# A nanobody against a winged helix-turn-helix domain

The surface covered by the nanobody ran from a helix, across the loop after it, to neighbouring strands, mixing hydrophobic side chains with arginines and exposed backbone. It belonged to a winged helix-turn-helix domain-containing protein from Pseudomonadota. All structures and binding effects described here were computed, not measured.

Target sequence: VWADGVQLILKRRELALIESLIRRAGRVIQRASLIDEVYGFDDEISSNTLDSHISRLRAKLAEANAGVAIHPVRGVGYILDHD

Starting nanobody: QVQLVESGGGPVEAGGSLRLSCAASGRTSSIYLMAWFRQAPGKEREFLSVLLWSLGIASIADSVKGRFTMSRDPAKITVYLQMNGLKPEDTAVYYCAAISRKNYNYVQSPSDYDDWGQGTQVTVSS

The two are predicted to dock like this:
Amino acid sequence: VWADGVQLILKRRELALIESLIRRAGRVIQRASLIDEVYGFDDEISSNTLDSHISRLRAKLAEANAGVAIHPVRGVGYILDHD
Amino acid sequence: QVQLVESGGGPVEAGGSLRLSCAASGRTSSIYLMAWFRQAPGKEREFLSVLLWSLGIASIADSVKGRFTMSRDPAKITVYLQMNGLKPEDTAVYYCAAISRKNYNYVQSPSDYDDWGQGTQVTVSS
């Protein structure tokens, strides 16, 4: 994926996360829902794993000047919106 | 402000494939999101997919995931819906839509889309 001449390289989980967030842009997605959709029930997932992947994805979007941002919603989950 | 024109619909046998196109014109620099919806007779419009224009990243609704994919050609300002493994229940009018503003509520809600194409009929026979 390319943005503004900077190659945006997303790992498998990061791509799955942004795809889940994009199709629900404008809505807060609960942490449990993101975990279910992206990691599957069979994966060993701590809450820190989701937050770490989101943090890396947020940094990559900002670095690429992608025009979107992921915002944490305290105690609930995450929302993708324009920046 | 943005004009959208779908093409590529028509009759197709079950199991077949079609690729729909939606060419955008007008104030296309303002496009933020583009989406595909469909409407079967007697039903409400169903969200199928959305594409974030700035990155070219698309996401597909669960109901058609694995069979449909969405893509774009930025040079032609055109999005595509590739439909494989078509079934009679896919028979519908397929619509392309665009959001050209930042203050939408929900990408799956038809009421949030600023511009719509005329639609293209897809008819899947058994």

Numbering is sequential along each chain, without an antibody scheme. Mutations always refer to the nanobody, and each variant was made from, and compared with, the best design so far.

At the start, the nanobody's CDR2 covered the target's hydrophobic patch around I18, I22 and V68 and reached E19 and R23 on the helix. CDR3 followed the target's R24–R27 loop and met CDR1 at the target's H82.

## The edges of the interface

Y32F/L55Y/A58R/Y104H was expected to reduce affinity. In CDR2, Y55 reached the target's L61, A64 and V68 but gave up V1, while R58 only grazed the helix. F32, lacking a hydroxyl, lost the hydrogen bond to the target's H82 backbone, and H104 no longer rested against target A25. These losses may have outweighed the gains.

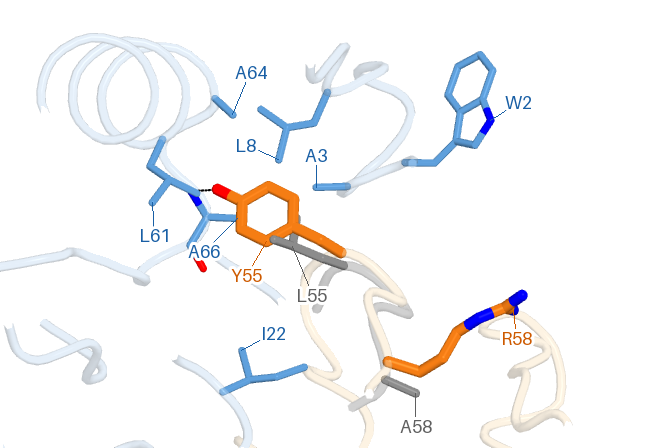
L55Y and A58R near target L8, I22, L61 and A66, with old side chains gray, new ones orange and target residues blue. Throughout, dashed lines are the polar contacts of just the one model drawn; some don't hold up in repeat predictions, and the text doesn't count them.

The CDR3 pair Y106L/Q108K also scored below the starting design. Leucine kept little of the tyrosine's contact with target R24 and R27. K108 lost the hydrogen bond to the target's R23 backbone and set a positive charge beside that arginine, plausibly a poor exchange.

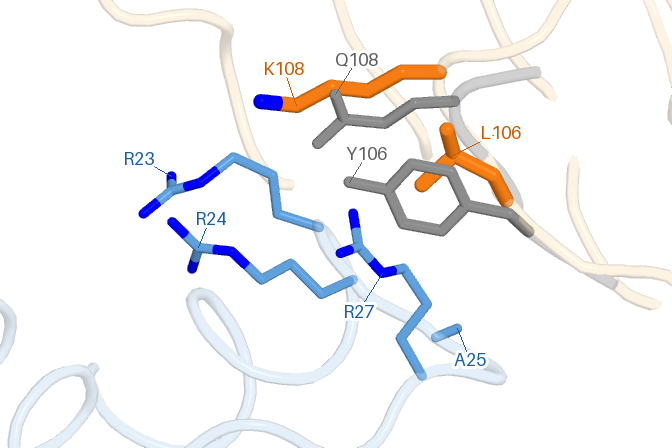
Y106L and Q108K beside target R23, R24 and R27.

## CDR2 on the helix and hydrophobic patch

L55I/S59Q was expected to be a much weaker binder, and no reliable complex emerged. The nanobody's L55 had lain against target V1, A3, L8 and A66, while S59 had hydrogen-bonded to R23 and the E19 backbone. Either altered branching or added length might have spoiled the fit.

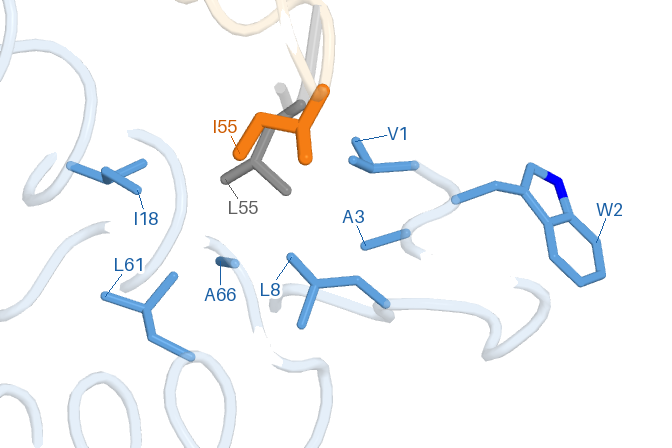
L55I, overlaid on the earlier pose, near target V1, A3, L8 and A66.

The predicted effect of V50Y/L52W was strongly negative, leaving the binding mode uncertain. Both original side chains had touched target I22, and two large rings there probably needed more room than was available.

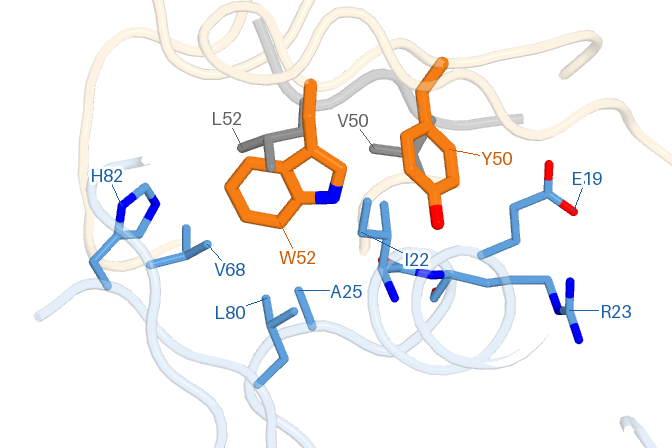
V50Y and L52W near target I22, R23 and V68.

S59Q alone was predicted to be very harmful, again without a dependable pose. It could therefore account for the earlier result with L55I. Serine sat close against the target helix, where glutamine was probably too long.

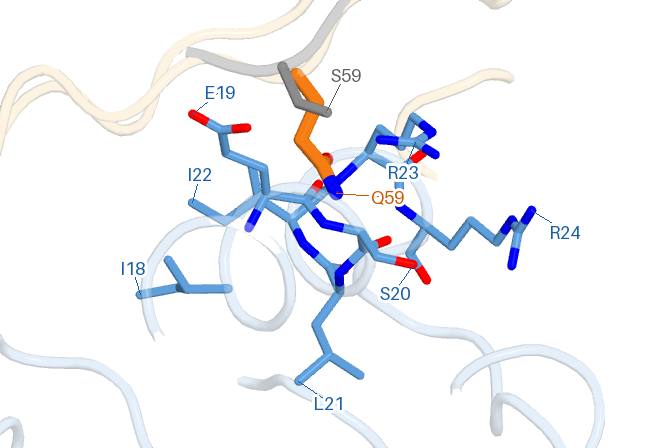
S59Q, overlaid on the earlier pose, beside target E19, I22 and R23.

L52F/S59K/K102M/Y106F scored far below the starting design and could not be placed reliably. Lysine at 59 brought length and positive charge toward target R23, a likely liability. Changes to the residues facing target I22, H82 and R27 prevented a firm attribution.

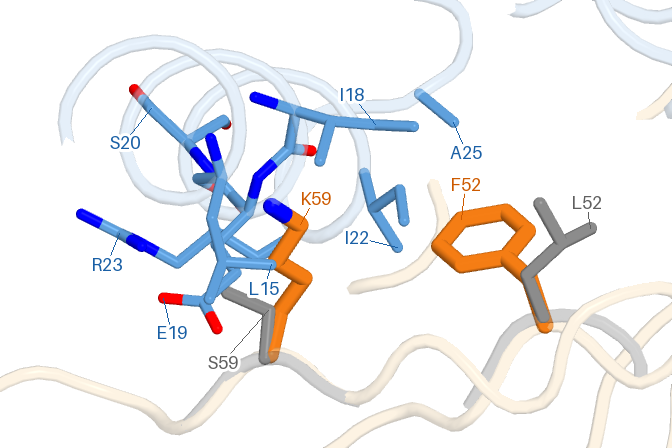
L52F and S59K, overlaid on the earlier pose, near target E19, I22 and R23.

L52E was expected to reduce affinity sharply, and the model found no convincing arrangement. Leucine had contacted target I22 and V68, which could offer a carboxylate no compensation for shedding its water.

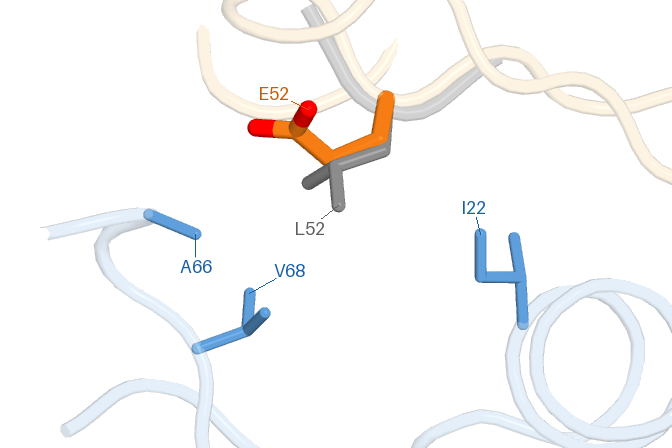
L52E, overlaid on the earlier pose, near target I22 and V68.

For L52K/I57L/S59A/Y106L, the predicted effect was strongly negative, with no settled pose. It put the opposite charge into the same hydrophobic patch, reshaped the contact with target V1, I18 and I22, and removed the serine hydroxyl and the CDR3 ring beside R27. Charge burial was a plausible cause, though not isolated.

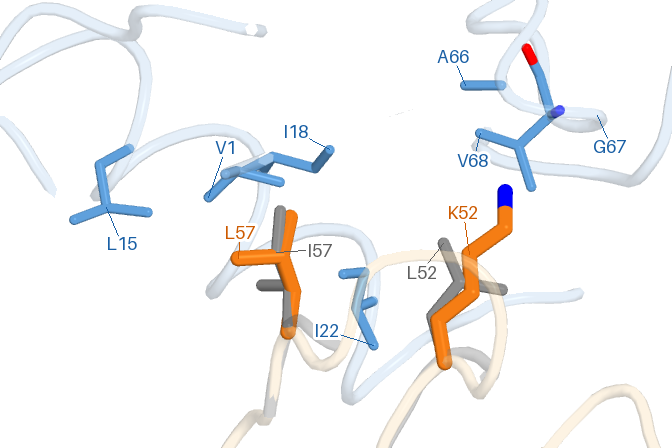
L52K and I57L, overlaid on the earlier pose, near target I18, I22 and V68.

L52M was expected to enhance affinity and became the best design so far. Methionine kept the contacts with target I22 and V68 and extended to L80 and H82, although the nanobody's Y32 lost its V68 contact and its hydrogen bond. A flexible, unbranched, nonpolar chain apparently filled this space better than leucine.

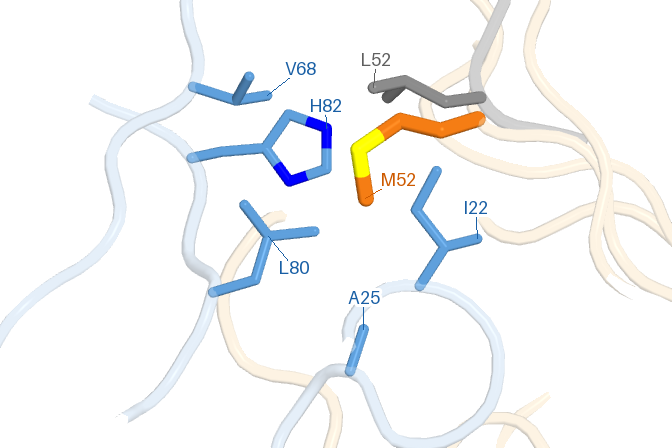
L52M among target I22, V68, L80 and H82.

## The target's C-terminal end and the nearby loops

K102T, in CDR3, was predicted to be very harmful. Lysine had lain along target H82 and D83 and hydrogen-bonded to the D83 backbone, whereas threonine touched only H82. The nanobody's M52 contact and Y104 hydrogen bond with H82 also disappeared, though Y32 regained its bond. Lysine's reach, and perhaps its charge, seemed to support this corner.

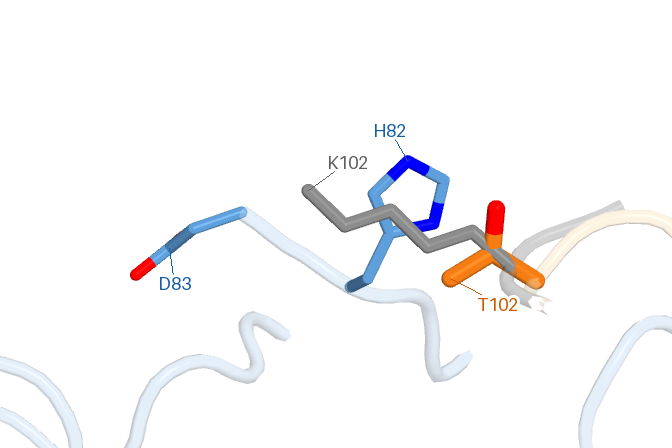
K102T beside target H82 and D83.

S54G/I57P/Y104G/V107Y scored far below the best design so far, with no trustworthy pose. S54 had bonded to the target's A66 backbone, I57 had covered the hydrophobic patch, and Y104 and V107 had held the loop at A25. Glycine and proline also change backbone flexibility, so several causes were possible.

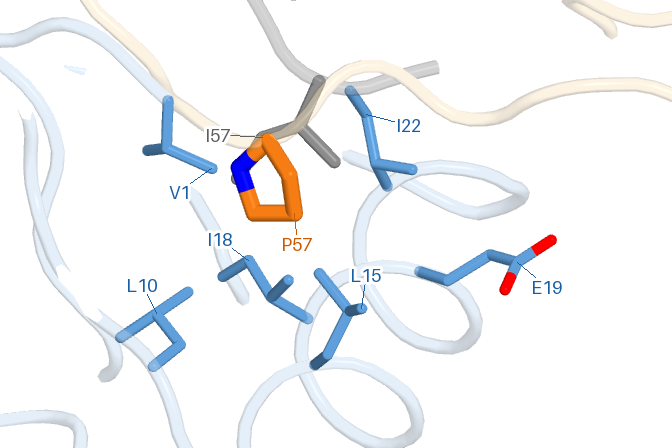
I57P near target V1, L15, I18 and I22.

S54P/K102E/Y104R/Y106H was expected to be a weaker binder. R104 formed a salt bridge with target D81, and H106 a hydrogen bond with R27. However, P54 lost the bond to the A66 backbone, and E102 fell away from the target, perhaps repelled by D83. The new polar contacts apparently did not make up the difference.

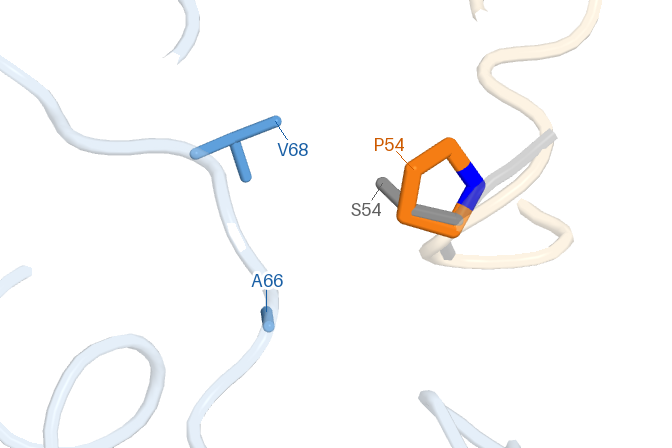
S54P near target A66 and V68.

S59D/K102L was expected to reduce affinity greatly and gave no credible complex. Aspartate might have paired with target R23, but it also approached the acidic E19. Leucine meanwhile removed the amine from the side chain beside D83.

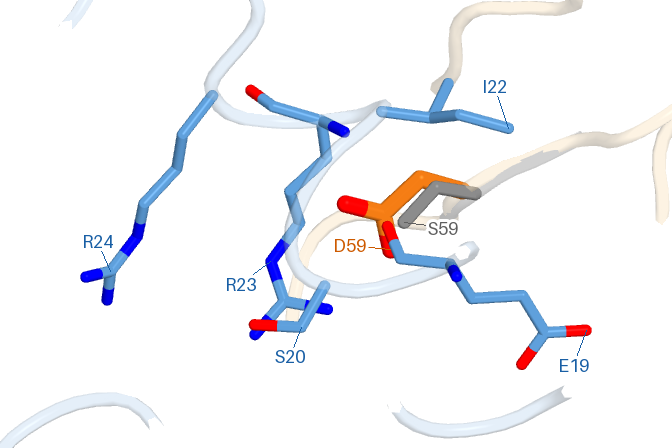
S59D, overlaid on the earlier pose, near target E19 and R23.

The predicted effect of M52F/Y106L/V107G/D114A was strongly negative, and the pose was unresolved. A rigid ring replaced the adaptable methionine, while CDR3 lost bulk against target R23–A25 and R27. D114 had made no lasting contact, so any part it played was probably indirect.

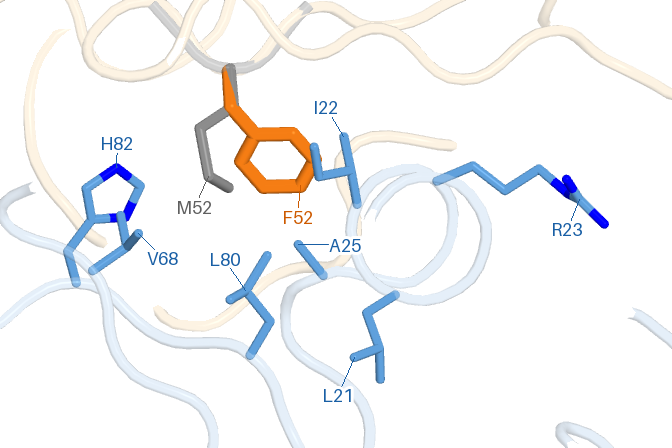
M52F, overlaid on the earlier pose, near target I22, V68, L80 and H82.

Y32S/Y104S was expected to be a far weaker binder, with no well-defined placement. Both tyrosines had touched target H82, and Y104 had also hydrogen-bonded to it and covered A25 and G26. Serine retained a hydroxyl but presumably lacked the reach and surface of the rings.

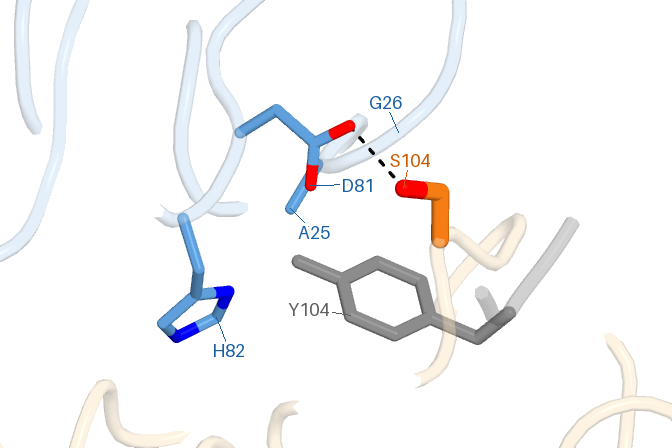
Y104S near target A25, G26 and H82.

M52W/V107I scored far below the best design so far and could not be positioned with confidence. Tryptophan may have crowded the space between target I22 and L80. Isoleucine could also have disturbed the backbone hydrogen bond between nanobody V107 and target A25.

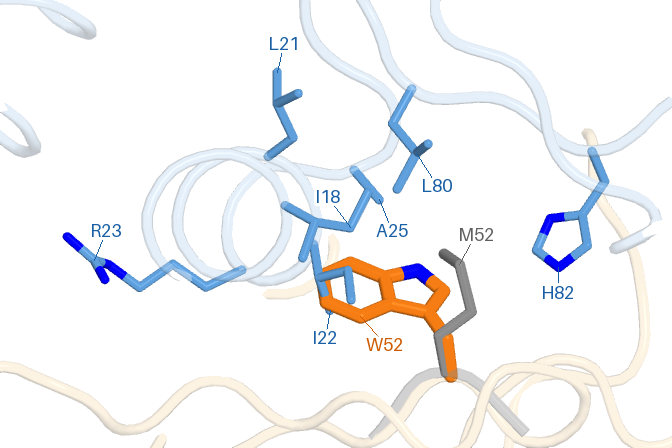
M52W, overlaid on the earlier pose, near target I22, L80 and H82.

## CDR3 and the arginine-bearing face

S100T/N103R was predicted to be helpful, and both CDR3 mutations were carried forward. Neither position touched the target consistently before or after, so the contacts did not explain the gain.

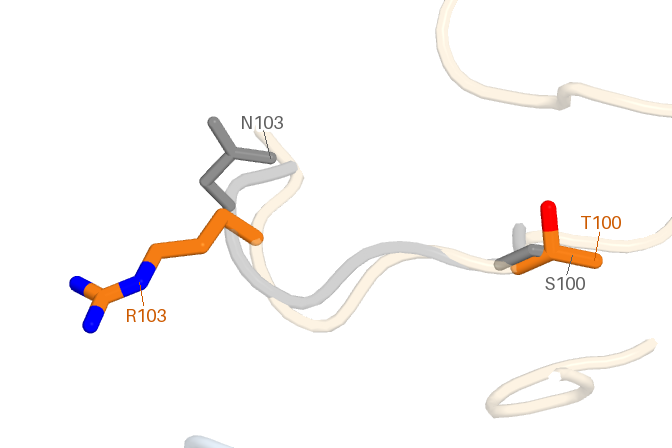
S100T and N103R, with no target residue close enough to be drawn.

L55F/S59Y/Y104R/Q108Y was predicted to be very harmful and yielded no dependable binding mode. Rings replaced the leucine against target I18 and V68, the serine against the helix and the glutamine bonded to the R23 backbone. Arginine displaced the tyrosine at target H82. Crowding at 59 would fit the earlier glutamine result.

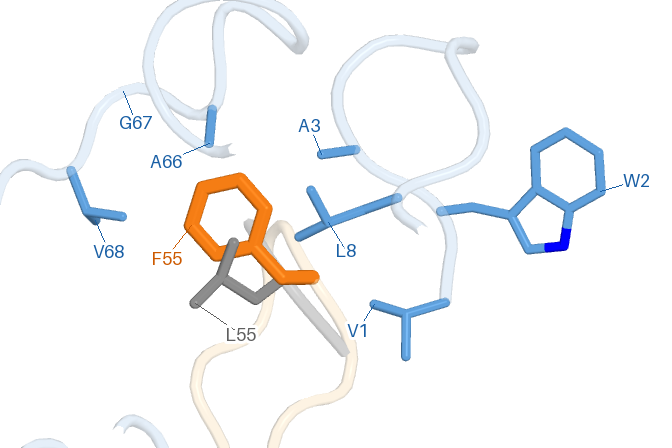
L55F, overlaid on the earlier pose, near target A3, L8, A66 and V68.

T28A/S59A/Y106D/D112Q was expected to enhance affinity and was kept. D106 turned a packing contact with target R27 into a salt bridge. A59 gave up serine's hydrogen bonds but stayed against E19, I22 and R23, suggesting that small size mattered more than the hydroxyl. Positions 28 and 112 remained out of steady contact. The salt bridge was a plausible source of the gain, but was never tested alone.

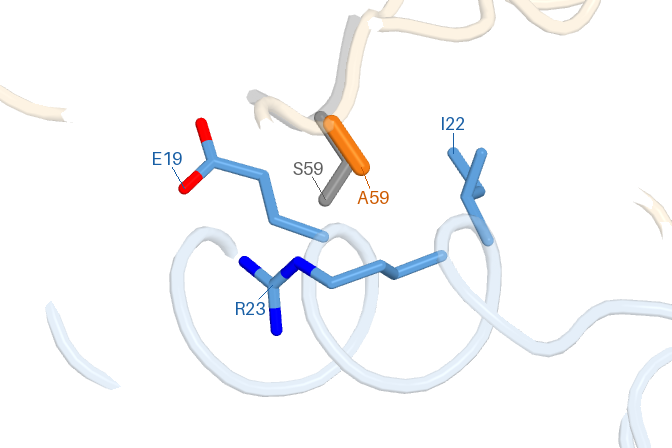
S59A against target E19, I22 and R23.

## The complete interface

The best design overall carried T28A/L52M/S59A/S100T/N103R/Y106D/D112Q. It scored far above the start, with a confidently modelled interface in which the nanobody's R103 hydrogen-bonded to the target's H82 backbone.

Final nanobody: QVQLVESGGGPVEAGGSLRLSCAASGRASSIYLMAWFRQAPGKEREFLSVLMWSLGIAAIADSVKGRFTMSRDPAKITVYLQMNGLKPEDTAVYYCAAITRKRYNDVQSPSQYDDWGQGTQVTVSS

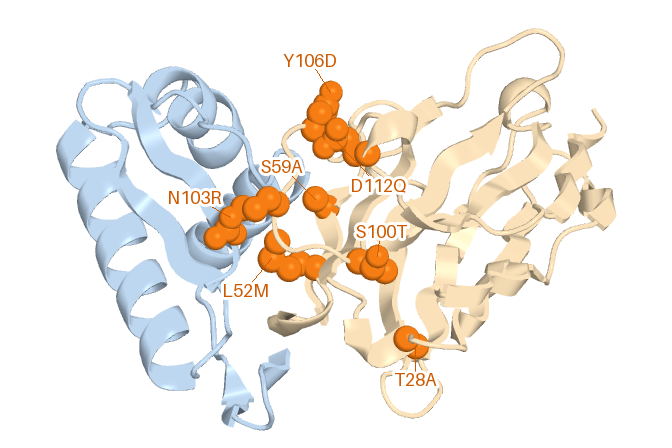
The final complex, with the target pale blue, the nanobody pale orange and side chains that differ from the start as orange spheres.

## What this target wants from a binder

The predictions favored aliphatic side chains at nanobody positions 50, 52, 55 and 57, covering the target's I18, I22 and V68. Methionine at 52 was the one gain traced to a single mutation. Position 59 was best kept small, as serine or alanine, against the helix.

Around target H82 and D83, they favored lysine at 102 and tyrosines at 32 and 104. The best design also had aspartate at 106 opposite R27, valine at 107 against A25, and S54, R103 and Q108 bonded to target backbone.

The predictions argued against charge or aromatic bulk at 52, larger residues at 59, replacing K102, and shrinking both tyrosines beside H82. Apart from L52E, S59Q and K102T, these warnings rested on combined mutations and were less certain.